# Fitting a helical minibinder to an HU protein

A phenylalanine sits where the target's β-strands meet a greasy stretch of helix, and our starting binder lays a helix right against it. The target is an HU family DNA-binding protein from Butyricimonas, and the binder has 77 residues in two helices. Structures and outcomes here are computed, not measured, so any effect on binding may be mistaken.

Target sequence: MDKRELIKITSAETGISQTDVQRVINVVLGTILSTIKKEEPVKIMGFGTFSVQVRKERKGYDLWEKKSVVIPERKIVKFTPSKLIKLPK

Starting binder: MSEEEESVENIASGATAIITEPLKELAVREVRRRARRSGSSEDAEEEVREVIRRVERVAPYIREFARSEAEEFLEES

In silico complex, binder last:
Amino acid sequence: MDKRELIKITSAETGISQTDVQRVINVVLGTILSTIKKEEPVKIMGFGTFSVQVRKERKGYDLWEKKSVVIPERKIVKFTPSKLIKLPK
Amino acid sequence: MSEEEESVENIASGATAIITEPLKELAVREVRRRARRSGSSEDAEEEVREVIRRVERVAPYIREFARSEAEEFLEES
């Protein structure tokens, strides 16, 4: 399902205008993703905090090939919910 | 689950909750605005509960979209 179809379905189900649905989706996702790219925490009052944890490059071992490999630096996104929120299952 | 898959699921879960709540507020506001204009508040609270359920029924679609966006975003970076 693409973004346009999601906006249409959400608007039809809720009675919210397509413009307002699009604005909520764009602002929330755009803010979260762009801030994660900058590796800054995103604190959403009443909901929680997105943060980026950087895992440094290190050596690993490939058990099947029985040789060392380099595990490159990588980023992990963590969401710490507010104690006032229940995450959807 | 890999660390990348964990990041995708964390973004999807958090984004869905954060999108869903303002959608509920907007939908409820619209229901109450209509009730005030018609002068009938008696049925408004039942309609409020119904529109909240409708937003909740849409939430899985929001989650799937957010998951796809997170996957694409992380692959590009």

That phenylalanine is the target's F47. Each trial mutates the binder and is compared with the baseline, the best design so far.

## Trial 1: S13T/E30I

We begin in helix 1, where S13 grazes target L87 and P88 and E30 has no lasting partner. The pair is expected to enhance affinity, and becomes the baseline. T13 makes no consistent contact, while I30 meets target I16. Covering that hydrophobic loop residue may contribute, though neither mutation is tested alone.

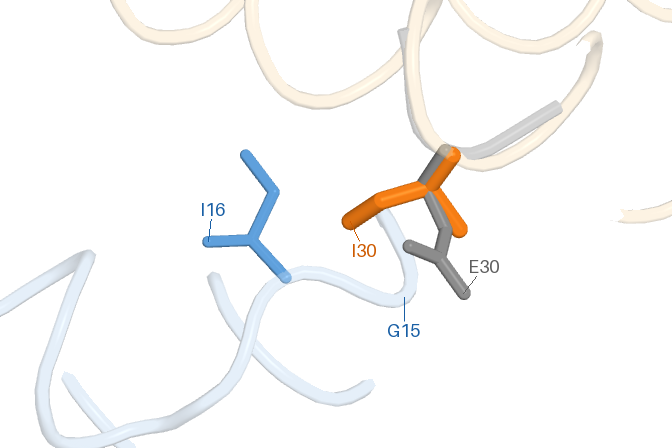
E30I near target G15 and I16, with the old side chain gray, the new one orange and target residues blue. Each close-up shows one of several predicted models, with close polar atoms joined by dashes; a bond that most other predictions lack is treated as absent in the text.

## Trial 2: R54Y/I62L

In helix 2, R54 lies against target E13, and I62 against target L6. Predicted binding is far weaker, with no reliable placement of the binder. Tyrosine removes a positive charge beside a glutamate and leucine reshapes a close contact; either could be responsible.

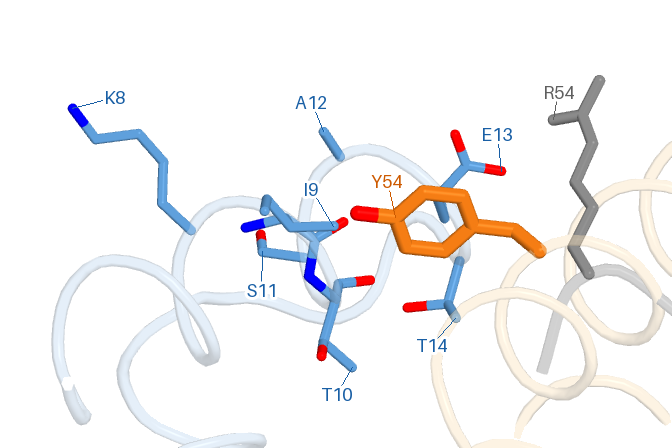
R54Y, overlaid on the earlier pose, near target T10, E13 and T14.

## Trial 3: E3T/E64R

Binder E3 forms salt bridges with target R55 and R74 and touches I76; E64 has no regular partner. Predicted binding is about the same, so the baseline stays. T3 hydrogen-bonds to R74 and keeps the I76 contact, and R64 remains unengaged. Binder E6 now pairs with R55, perhaps compensating.

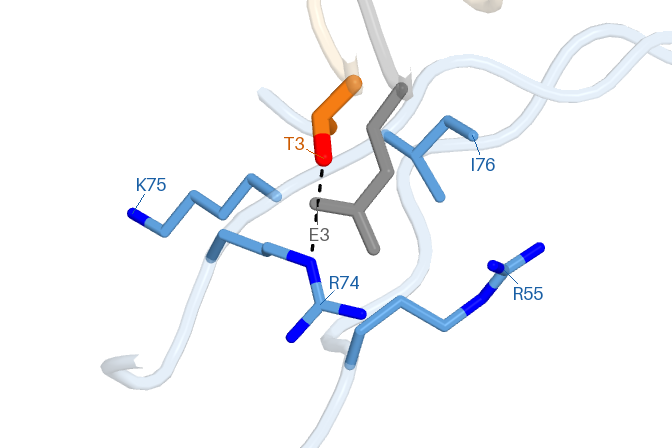
E3T beside target R55, R74 and I76.

## Trial 4: I18G/F73L

Binder I18 nestles among target V28, I44, F47 and F50, while F73 covers target L33, I36 and K37. Changing both is expected to hurt badly, and the binder cannot be confidently placed. Glycine probably empties a hydrophobic pocket and loosens the helix, while leucine offers less surface than phenylalanine.

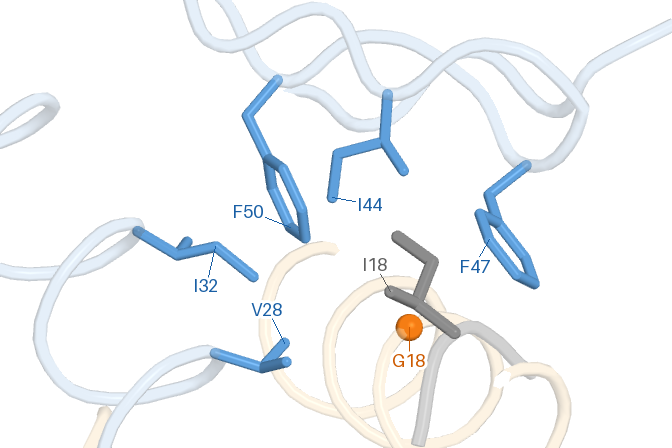
I18G among target V28, I44, F47 and F50.

## Trial 5: S7Q/L23W

Binder S7 hydrogen-bonds to the backbone of target V77, and L23 sits against target I16, V21 and V24. This pair is expected to reduce affinity sharply. No dependable pose emerges. Both replacements are larger, so crowding is plausible, as is loss of serine's short-reach hydrogen bond.

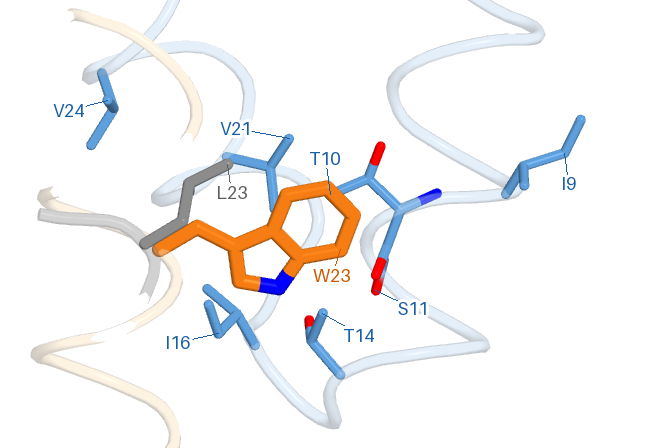
L23W, overlaid on the earlier pose, near target I16, V21 and V24.

## Trial 6: V58Y/F65A

Back in helix 2, V58 touches target T10 and E13, and F65 spans target K3, L6, I25 and L29. Predicted binding is much weaker, and the pose is uncertain. Alanine likely leaves a hollow where the ring was, and tyrosine may overfill valine's space.

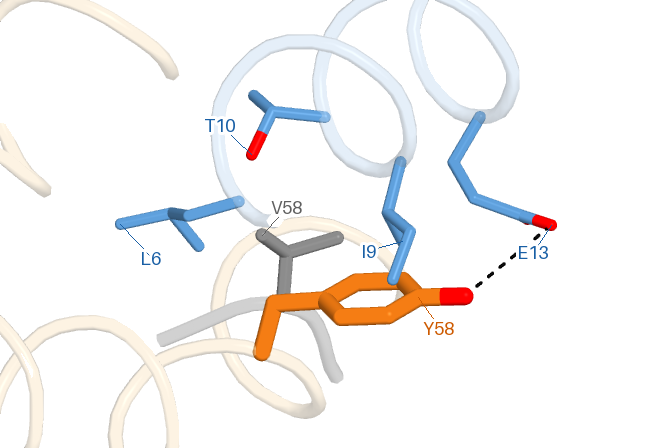
V58Y facing target L6, I9, T10 and E13.

## Trial 7: I30P/Y61K

Binder I30 contacts target I16, and Y61 contacts target M1. The mutations are expected to make little difference, and we keep the baseline. K61 reaches both M1 and I9, presumably with its hydrocarbon stem. P30 lets go of I16, and binder E6 and V51 lose contact with target I76 and T14, respectively. Unless lysine compensates, position 30's contact matters less than trial 1 suggests.

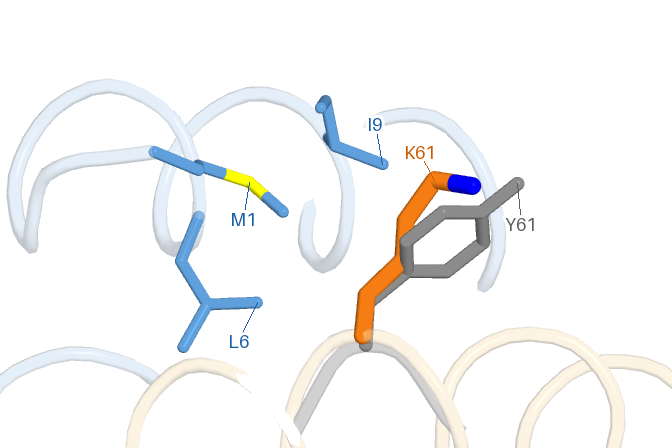
Y61K near target M1, L6 and I9.

## Trial 8: A15I/A66V

Now take two alanines, one per helix. A15 only brushes target V28, L29, I32 and F50, and A66 brushes L29. Enlarging them is expected to help, and this becomes the baseline. I15 settles against L29, I32, L33 and F50, while V66 and binder E69 meet L29, although binder I11 loses target I36. The larger side chains probably fill spare hydrophobic space.

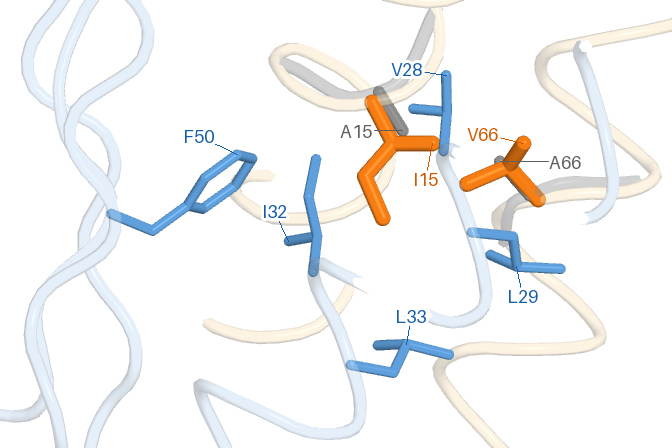
A15I/A66V around target V28, L29, I32, L33 and F50.

## Trial 9: E3P/Y61K

We return to E3, paired with target R55 and R74, and Y61, beside target M1. Predicted binding is essentially unchanged, as is the baseline. P3 touches target R74 and I76 without salt bridges, K61 again reaches M1 and I9, and binder F65 adds target D2. E3's charge appears dispensable.

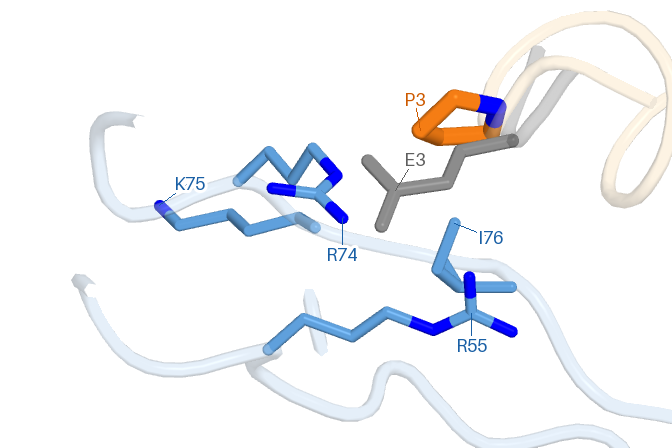
E3P beside target R55, R74 and I76.

## Trial 10: I19E/F65Q

Binder I19 rests on target I25 and V28, next to F65's patch of K3, L6, I25 and L29. These substitutions are expected to hurt severely, leaving no trustworthy pose. Burying polar groups against hydrocarbon means stripping away their water, a likely cost at both positions.

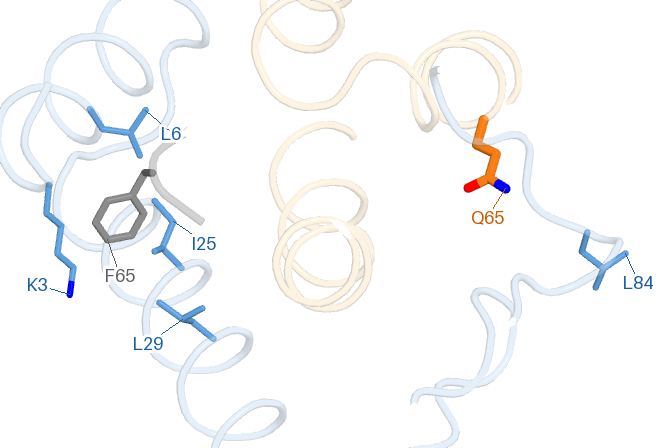
F65Q, overlaid on the earlier pose, near target K3, L6, I25 and L29.

## Trial 11: N10D/F73N

Binder N10 hydrogen-bonds to target V77's backbone and touches K78; F73 covers target L33, I36 and K37. Predicted binding is far weaker. D10 shifts its hydrogen bond to target F79's backbone, and N73 bonds to K37 but abandons L33 and I36. The new polar contacts apparently cannot replace what is lost.

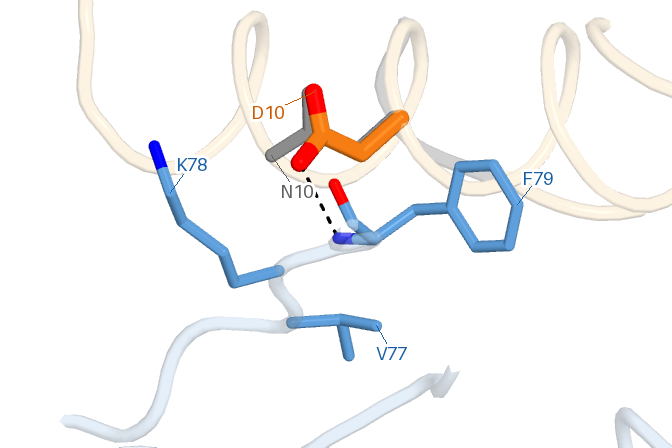
N10D along target V77, K78 and F79.

## Trial 12: V58T/F73K

Here V58 starts against target T10 and E13, and F73 against its usual patch. The pair is expected to reduce affinity. T58 keeps only E13 and K73 only L33, although binder I11 regains target I36. Reduced hydrophobic coverage is the likely explanation.

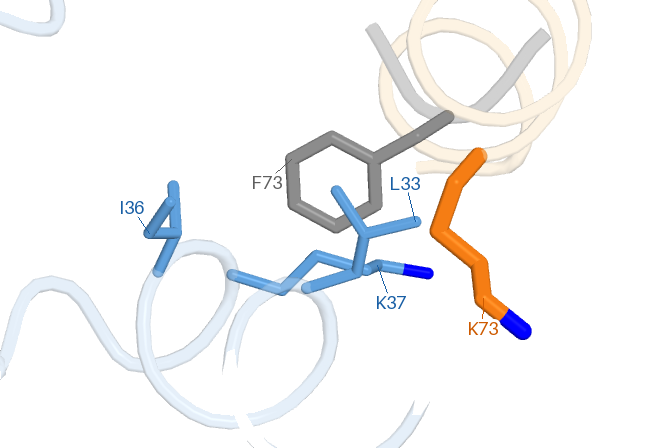
F73K facing target L33, I36 and K37.

## Trial 13: L26Y/V66I

Binder L26 leans on target I16, and V66 on target L29. Going larger is expected to hurt. Both contacts survive and Y26 adds a hydrogen bond to target D20, but binder V55 loses target T14. The extra bulk may nudge the helices out of place.

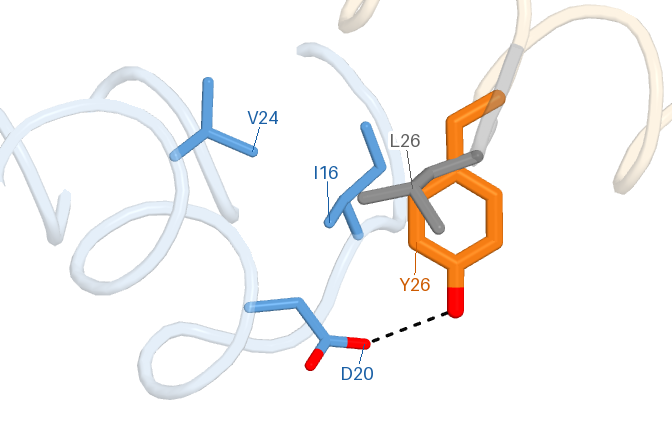
L26Y near target I16, D20 and V24.

## Trial 14: I19L/E69D

Binder I19 contacts target I25 and V28, and E69 lies across target L29. With these conservative swaps, predicted binding is much weaker. L19 keeps its partners and adds target V24, while the shorter D69 only skims L29 and L33. Binder F73 loses target I36, though L23 and F65 gain target T10 and D2. Shape and reach may matter, but the contacts do not explain so large a drop.

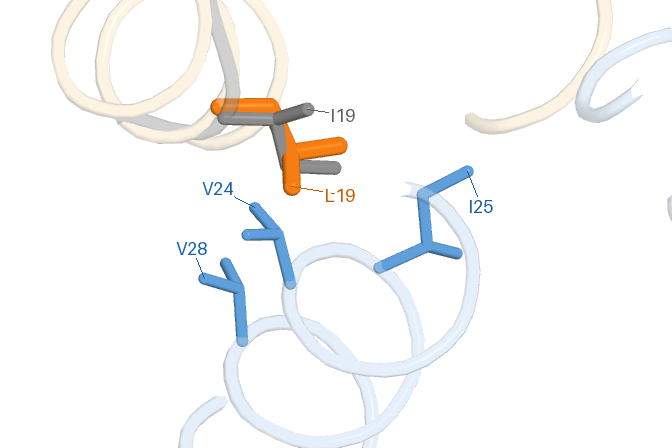
I19L against target V24, I25 and V28.

## Trial 15: E3R/E6W

Early in helix 1, E3 pairs with target R55 and R74, while E6 lightly touches target I76 and K78. The mutations are expected to reduce affinity greatly. The binder shifts: R3 is unengaged, W6 meets target I36 and K75, and binder S7 and N10 lose their hydrogen bonds to V77. Since threonine and proline are tolerated at position 3, charge repulsion or tryptophan's bulk is a likelier cause than lost salt bridges.

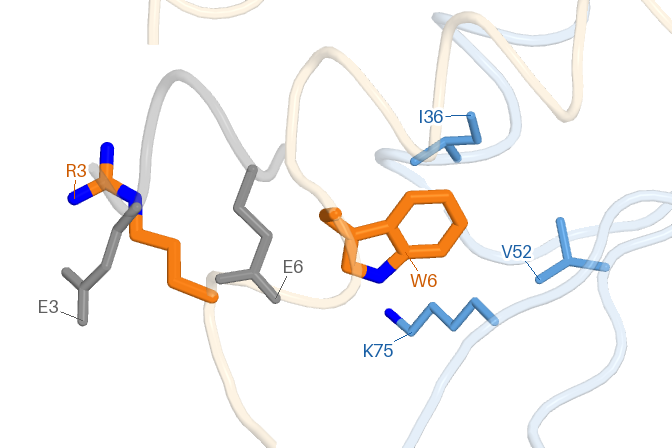
E3R/E6W, with the old binder overlaid on the new pose, near target I36, V52 and K75.

## Trial 16: V8A/P22L

In helix 1, V8 has no persistent partner and P22 touches target V24. Predicted binding is stronger, giving a new baseline. A8 stays unengaged and L22 keeps V24, while binder T13 and I18 lose touch with target L87 and F50, respectively. The contacts do not explain the gain; both new residues favor helices, which may steady the binder.

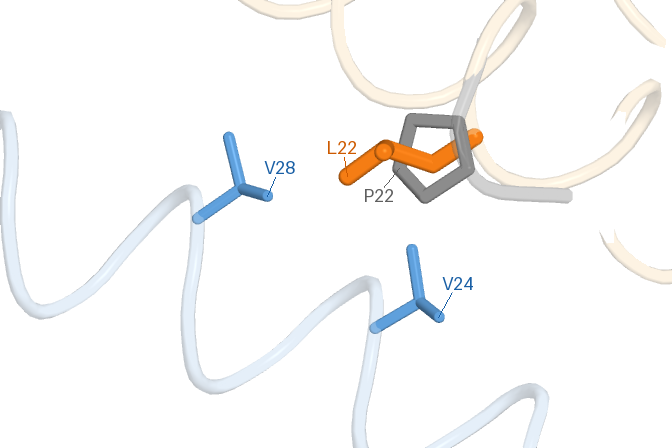
P22L beside target V24 and V28.

## What this target wants

The best design carries V8A/S13T/A15I/P22L/E30I/A66V. Its predicted binding is far stronger than the starting binder's, with a confidently modelled interface.

Final binder: MSEEEESAENIATGITAIITELLKELAVRIVRRRARRSGSSEDAEEEVREVIRRVERVAPYIREFVRSEAEEFLEES

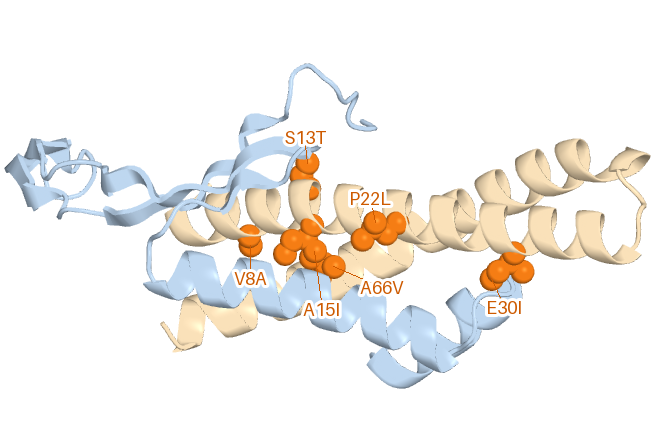
The final complex, with the target pale blue, the binder pale orange and side chains that differ from the start as orange spheres.

Because mutations come in pairs, individual preferences are inferences. The predictions favor a hydrophobic core, with binder I15, I18 and I19 covering target I25, V28, L29, I32, I44, F47 and F50. On helix 2, they favor phenylalanine at 65, over target L6, I25 and L29, and at 73, over target L33, I36 and K37. Compact valines suit positions 58 and 66, and leucines at 22, 23 and 26 fit along target V24 and I16.

At the rim, the predictions favor keeping binder S7 and N10 hydrogen-bonded to target V77's backbone, R54 near target E13, and the long E69 across L29. Binder positions 3, 30 and 61 allow some freedom. The changes to avoid are shrinking the core side chains or making them polar, adding large aromatics at already fitted positions, and placing positive charge beside the target's arginines.